Researcher: The target is a translation elongation factor-like protein from Candidatus Niyogibacteria, possibly just one domain, and the binder is a 91-residue minibinder.

Target: MAKDKPLGKVSHYFDKAMVAVIKLDGGLKVGDEVKFVKGEEEFSQTIDSMQIEHESIKSAKKGQETAVKVNQPAREGTLVYKA

Starting design: MKKKEEERMEKLIKVFEKKFKELEEYEKKVKEGGSEEAVKKVEDLMWQLAVIIEELEPFRDDPRFLKLLRRYERAKRRIERFIRRLRRRRQ

Modelled complex:
Amino acid sequence: MAKDKPLGKVSHYFDKAMVAVIKLDGGLKVGDEVKFVKGEEEFSQTIDSMQIEHESIKSAKKGQETAVKVNQPAREGTLVYKA
Amino acid sequence: MKKKEEERMEKLIKVFEKKFKELEEYEKKVKEGGSEEAVKKVEDLMWQLAVIIEELEPFRDDPRFLKLLRRYERAKRRIERFIRRLRRRRQ
């Protein structure tokens, strides 16, 4: 049950910068490994850097939108899971 | 007429200017023997600036944007070369 719930969902993607904005439903911090899933496509990565409103942060919580640098495209609608 | 758009552009320009000044300050620290933490700060500022440039794309015909874009591109080239050299020395 708990592992079926996404940590969040990508609400916007900056394709030139390769930065995804995630609307969070749970906690996320620098160093966490997450999985991005859209349809049949998925990939995992460690979160090395996070921002809220153009400021670097180390953690974010439910209800916040955080920007993260991604290694592969994570377009709008991509679901995010804690790995 | 487009007061909300002008306010957004002005806000983004202000944030850009603040981050760019920080970038220059930390760039100096790294060049003077800065830590890996200073290098990470420079890298974080670079992608913060990249995001702001993408957010300014709707204003791409405004001379203020062109000025910021040119400054960003020069800094990007300079910093990427510099960090690449630092990372080679560590390996």
């Amino acid at each position: 049950m708990a592992k079926d719930k996404p940590l969040g969902k990508v609400s916007h993607y900056f394709d030139k910068a390769m930065v995804a904005v995630i609307k969070l439903d749970g906690g996320l911090k620098v160093g966490d490994e997450v999985k991005f899933v859209k349809g049949e496509e998925e990939f995992s990565q460690t979160i090395d850097s996070m921002q809220i409103e153009h400021e670097s942060i180390k953690s974010a919580k439910k209800g916040q939108e955080t920007a993260v640098k991604v290694n592969q495209p994570a377009r709008e609608g991509t679901l995010v899971y804690k790995a | 007429m487009k007061k909300k758009e002008e306010e957004r552009m002005e806000k983004l320009i202000k944030v850009f200017e603040k981050k760019f000044k920080e970038l220059e300050e930390y760039e100096k620290k790294v060049k003077e023997g800065g830590s890996e933490e200073a290098v990470k700060k420079v890298e974080d500022l670079m992608w913060q600036l990249a995001v702001i440039i993408e957010e300014l794309e709707p204003f791409r015909d405004d001379p203020r944007f062109l000025k910021l874009l040119r400054r960003y591109e020069r800094a990007k080239r300079r910093i990427e070369r510099f960090i690449r050299r630092l990372r080679r020395r560590r390996q």

How does it sit?

Modeller: The binder's second helix lies across the target's strands and loops, with Trp47 on the strand surface and Val51 against target Phe14 and Val19. The first helix reaches target His54. These structures, like every outcome here, are computational predictions that no experiment has confirmed.

Researcher: With that design as the template, what about Glu55Ala with Glu57Gly? Binder Glu55 rests against target Phe14 and hydrogen-bonds to target His54, while Glu57 forms a salt bridge with target Lys16.

Modeller: The pair is predicted to impair binding severely, leaving no reliable pose. Both carboxylates disappear and glycine may loosen the helix, so the blame cannot be divided.

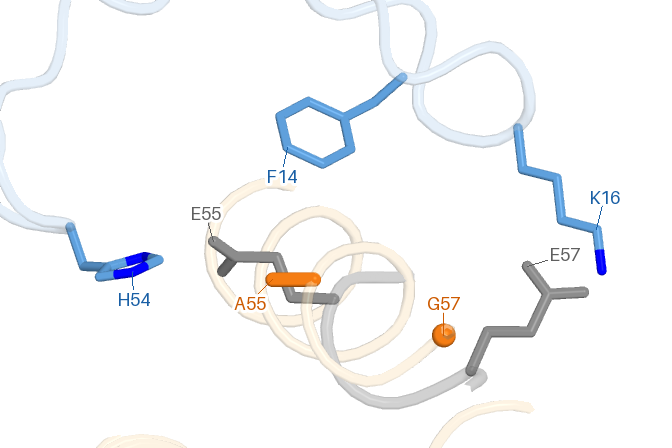
Glu55Ala and Glu57Gly near target Phe14, Lys16 and His54, with old side chains gray, new ones orange and target residues blue. Here and below, any dashes link polar atoms that lie close in one sampled model; the description keeps to bonds found in a majority of the models.

Researcher: And Glu57Tyr alone, at that salt bridge to target Lys16?

Modeller: It is predicted to impair binding. The tyrosine finds no lasting partner, and losing the charge pair probably explains the cost.

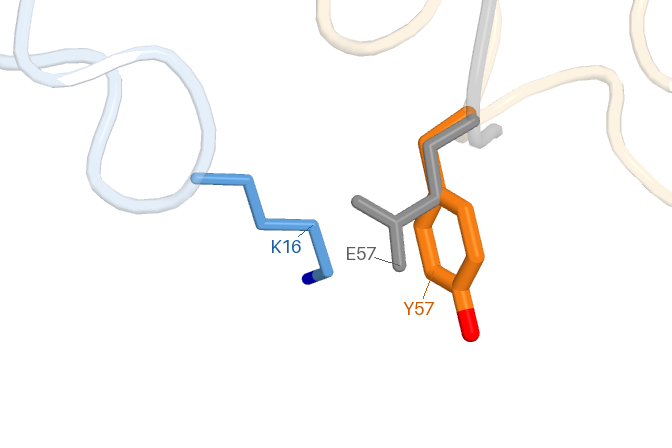
Glu57Tyr beside target Lys16.

Researcher: Asp44 hydrogen-bonds to target Ser49. What if Asp44Ser accompanies Glu55Tyr, at the contact with target Phe14 and His54?

Modeller: That variant is predicted to impair binding greatly, and its placement becomes uncertain. Serine may be too short or tyrosine too bulky.

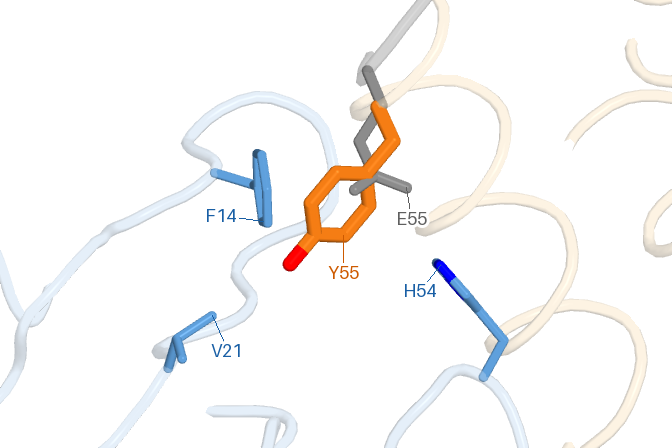
Glu55Tyr with target Phe14, Val21 and His54.

Researcher: How does Glu55His fare by itself, against those same two target residues?

Modeller: This single swap is predicted to impair binding drastically, again without a dependable pose. Histidine can hydrogen-bond, but presumably lacks the reach and charge that suit glutamate to target His54.

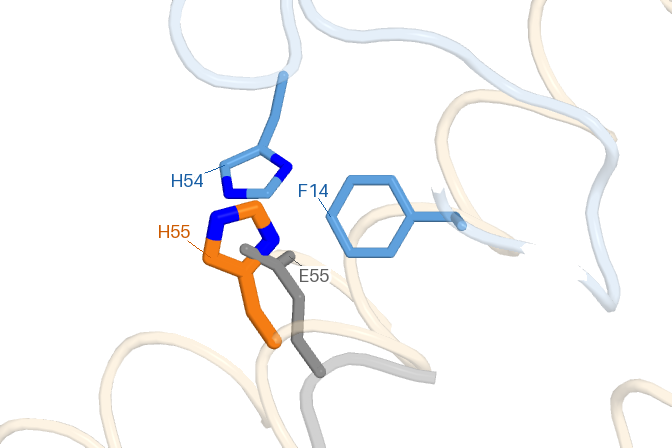
Glu55His next to target Phe14 and His54.

Researcher: On the first helix, binder Val15 leans on target His54. What does Val15Ile do?

Modeller: It is predicted to improve binding, and joins the template. Isoleucine touches the same histidine, so the contacts offer no clear explanation, though the extra carbon may adjust the fit.

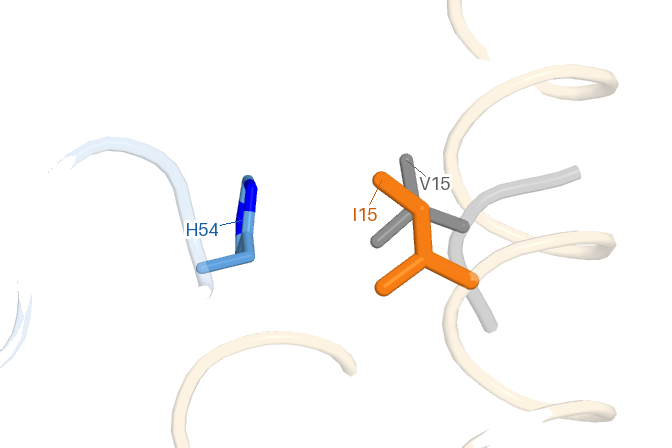
Val15Ile beside target His54.

Researcher: Binder Ile15 and Ile52 both touch target His54. What about Ile15Thr with Ile52Met?

Modeller: Together they are predicted to impair binding. Methionine keeps its contact and Trp47 adds one with target Val68, but threonine disengages from the histidine. That loss may be the cause, although neither swap is isolated.

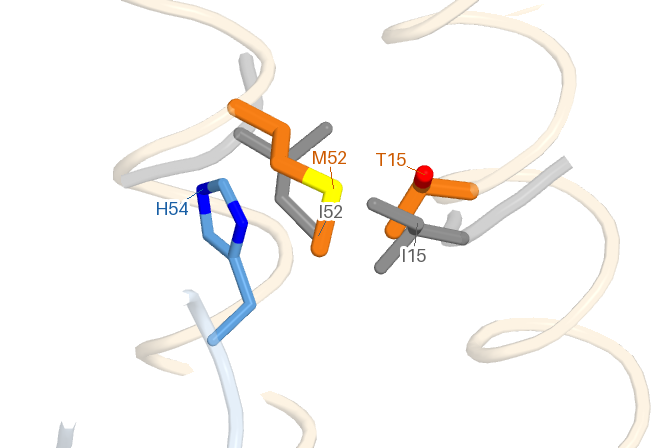
Ile15Thr and Ile52Met around target His54.

Researcher: Binder Glu54 touches target Phe14 and Lys16 and hydrogen-bonds to the backbone of target Asp15, Lys16 and Ala17. Suppose Glu54Trp comes with Glu55Asn, at the link to target Phe14 and His54?

Modeller: The combination is predicted to impair binding heavily, and no trustworthy pose emerges. Tryptophan cannot accept those backbone hydrogen bonds, and asparagine is shorter than glutamate and neutral. Either could be responsible.

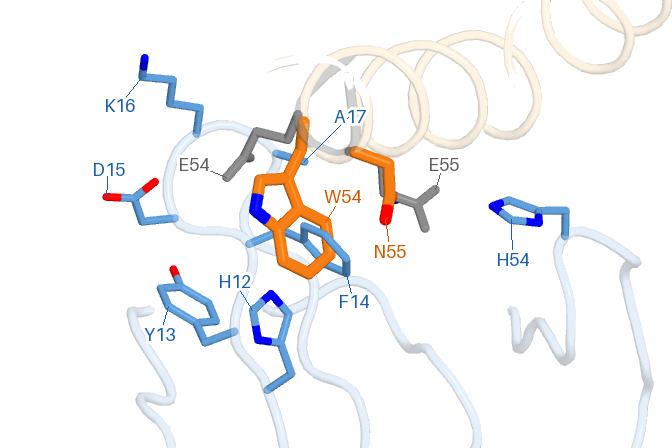
Glu54Trp and Glu55Asn laid onto the earlier design's pose, near target Phe14, Asp15, Lys16, Ala17 and His54.

Researcher: Binder Lys19 lies against target His54 and bonds to its backbone, while Lys41 has no regular partner. What happens with Lys19Asn and Lys41Arg?

Modeller: This variant is predicted to improve binding and becomes the template. Asn19 lets go of the target, but Arg41 hydrogen-bonds to target Ser56. Arginine's long reach and multiple donors may outweigh the loss, though the credit belongs to the pair.

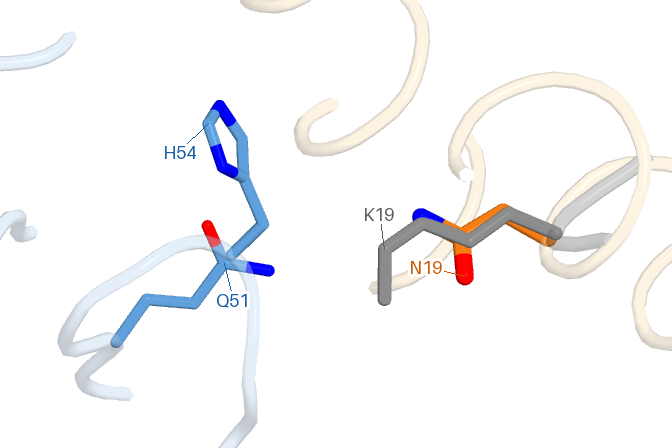
Lys19Asn near target Gln51 and His54.

Researcher: Asp44 now only grazes target Ser49, and binder Glu55 still meets target Phe14 and His54. What about Asp44Gly with Glu55Asp?

Modeller: They are predicted to impair binding sharply, with no settled pose. Aspartate keeps the charge but may fall short of the histidine. Glycine could also destabilize the helix.

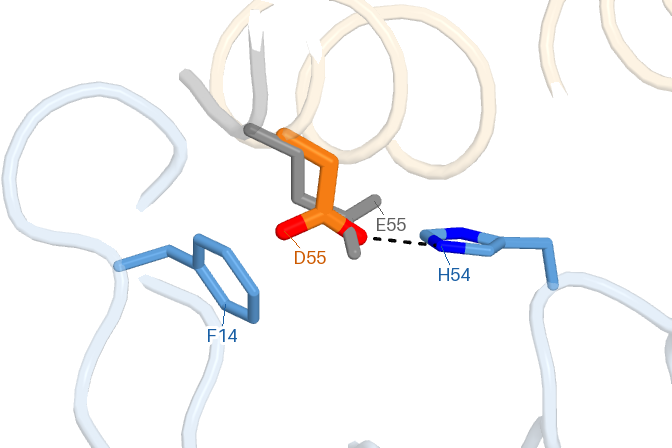
Glu55Asp with target Phe14 and His54.

Researcher: And Glu54Tyr alone, where the binder's glutamate bonds to the backbone of target residues 15 to 17 and touches target Phe14 and Lys16?

Modeller: It is predicted to impair binding substantially. Tyrosine retains only the Phe14 contact, and binder Ala50 parts from target Ala17. The loop's backbone NH groups probably cradle a carboxylate in a way an aromatic ring cannot copy.

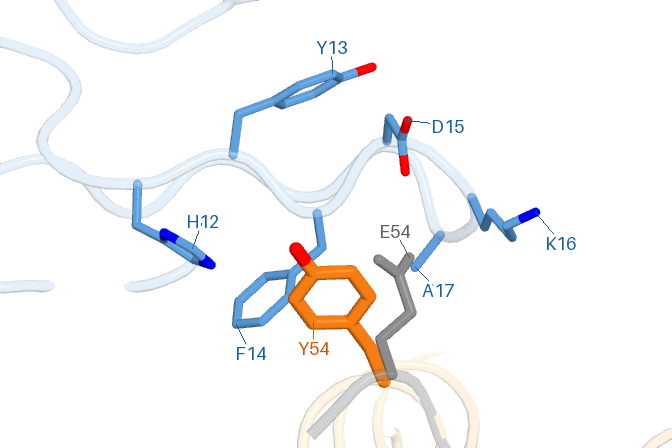
Glu54Tyr at target Phe14, Asp15, Lys16 and Ala17.

Researcher: Lys40 touches target Asp48 and bonds to its backbone. Trp47 covers target Val19, Ser49, Gln51, Ala67 and Lys69, with a hydrogen bond to Ser49. How do Lys40Arg and Trp47Tyr fare?

Modeller: These swaps are predicted to impair binding by a wide margin. Arg40 has no consistent contact, and Tyr47 reaches only target Val19, Ser49 and Lys69, without the hydrogen bond. The smaller ring plausibly leaves this patch underfilled, but both changes may contribute.

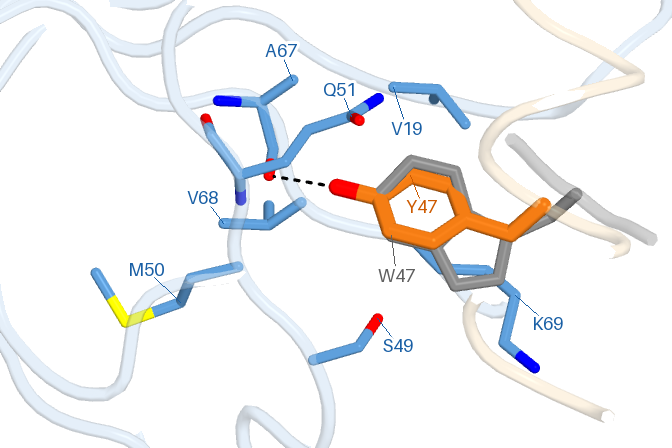
Trp47Tyr over target Val19, Ser49, Gln51, Ala67 and Lys69.

Researcher: Binder Gln48 contacts target Gln51 and hydrogen-bonds to target Ser56, whereas Phe82, on the third helix, has no stable target contact. What about Gln48Ala with Phe82Leu?

Modeller: The pair is predicted to improve binding, so both enter the template. Ala48 just brushes target Gln51 and His54, and Leu82 remains uninvolved. Meanwhile Asp44 gains a hydrogen bond involving backbone with target Gln51, Trp47 reaches target Met50, and Glu57 pairs with target Lys16. Perhaps the smaller side chain lets the helix settle closer, though an effect of Leu82 cannot be excluded.

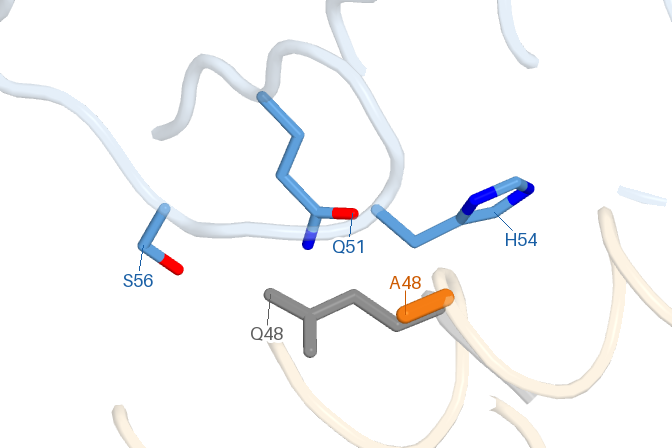
Gln48Ala near target Gln51, His54 and Ser56.

Researcher: What does Ile15Ser do, where the binder's isoleucine rests on target His54?

Modeller: Serine is predicted to improve binding and is carried forward. It keeps the contact and adds a hydrogen bond to the histidine, the likely source of the gain. A hydroxyl is no guarantee, since threonine made no such bond in its own, different background.

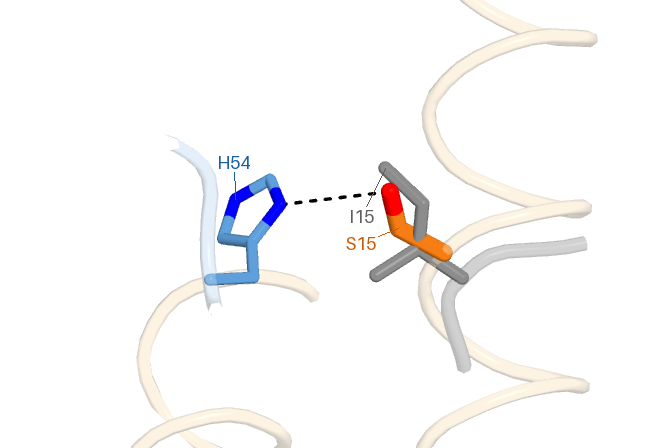
Ile15Ser beside target His54.

Researcher: Binder Ala50 touches target Ala17, and Glu54 holds the neighbouring loop backbone while sitting near the like charge of target Asp15. What about Ala50Ser with Glu54Lys?

Modeller: That is predicted to impair binding severely, and the pose becomes unreliable. Lysine might complement target Asp15, but it cannot accept hydrogen bonds from the backbone, which probably matters more. Serine's share is unknown.

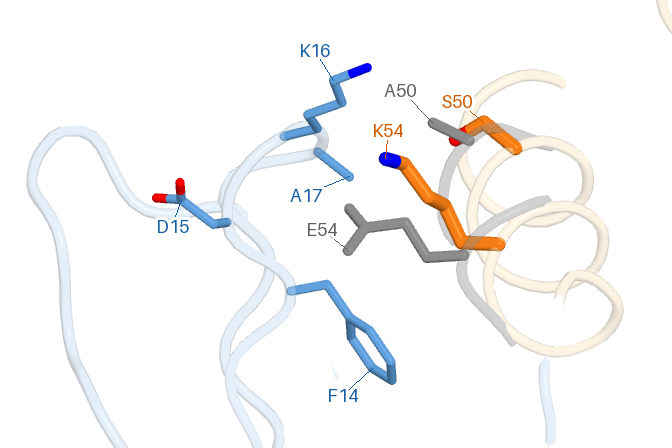
Ala50Ser and Glu54Lys by target Phe14, Asp15, Lys16 and Ala17.

Researcher: Neither binder Glu22 nor Arg60 keeps up a target contact. What follows from Glu22Lys with Arg60Glu?

Modeller: Binding is predicted to stay about the same, so the template stands. Both new residues remain out of contact, which probably explains the tolerance. Arg41 does lose its bond to target Ser56, without evident cost.

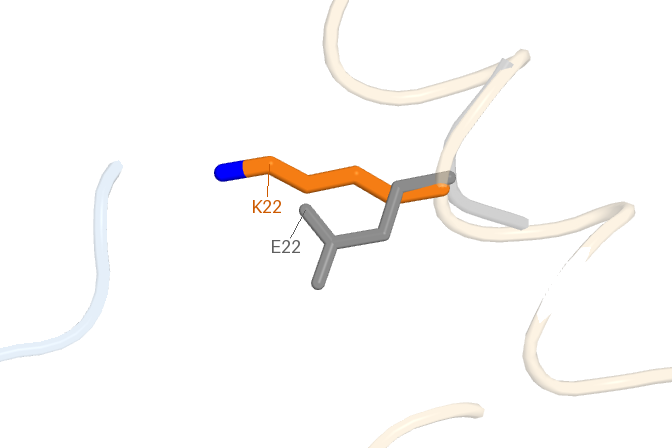
Glu22Lys, with no target residue close enough to be drawn.

Researcher: In the template, Arg41 bonds to target Ser56 and Ile52 lies against target His54. What about Arg41Asp with Ile52Ser?

Modeller: This variant is predicted to impair binding strongly. Asp41 loses touch with the target, although Ser52 hydrogen-bonds to target His54 and Val51 gains contact with it. Since the Ser56 bond seemed dispensable, I suspect the lost isoleucine bulk, or the new negative charge near target Asp48 and Glu55.

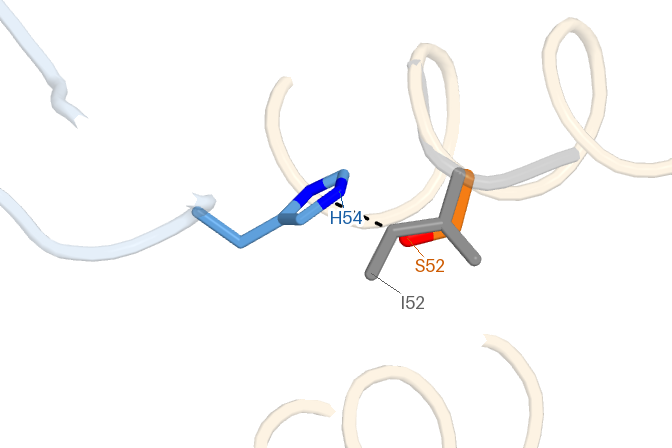
Ile52Ser next to target His54.

Researcher: Which design comes out best overall?

Modeller: The template carrying Val15Ser, Lys19Asn, Lys41Arg, Gln48Ala and Phe82Leu. It is predicted to improve binding greatly over the start, with a confidently modelled interface.

Final design: MKKKEEERMEKLIKSFEKNFKELEEYEKKVKEGGSEEAVKRVEDLMWALAVIIEELEPFRDDPRFLKLLRRYERAKRRIERLIRRLRRRRQ

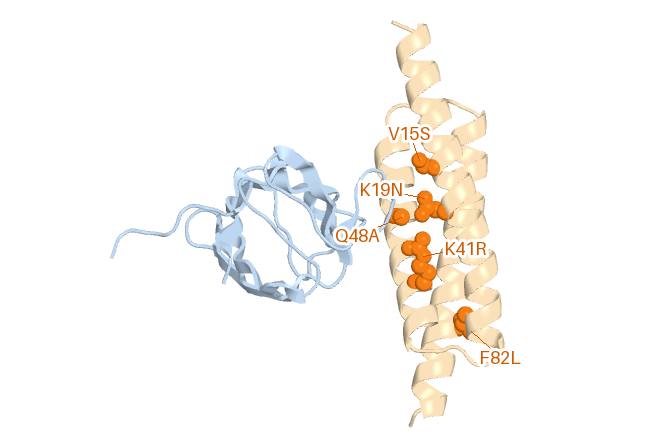
The whole final complex, with the target pale blue, the binder pale orange and side chains that differ from the start as orange spheres.

Researcher: So what does this target want from a binder?

Modeller: The predictions favor tryptophan at binder position 47, spread across the strands and bonded to target Ser49, and two glutamates: Glu54 for the backbone of target residues 15 to 17, and Glu55 for target Phe14 and His54. Nonpolar Ala50, Val51 and Ile52 fill in around them, while a small hydrogen-bonding serine at binder position 15 suits target His54. At the rim, binder Lys18 pairs with target Glu55, and Lys40, Arg41 and Asp44 add hydrogen bonds. Glutamate is preferred to tyrosine at binder position 57, and there is room for alanine at 48.

The predictions argue against replacing binder Glu54 or Glu55, even with an aromatic ring that might seem suited to target Phe14. Shrinking Trp47 or Ile52 also looks risky, although that evidence comes only from paired swaps.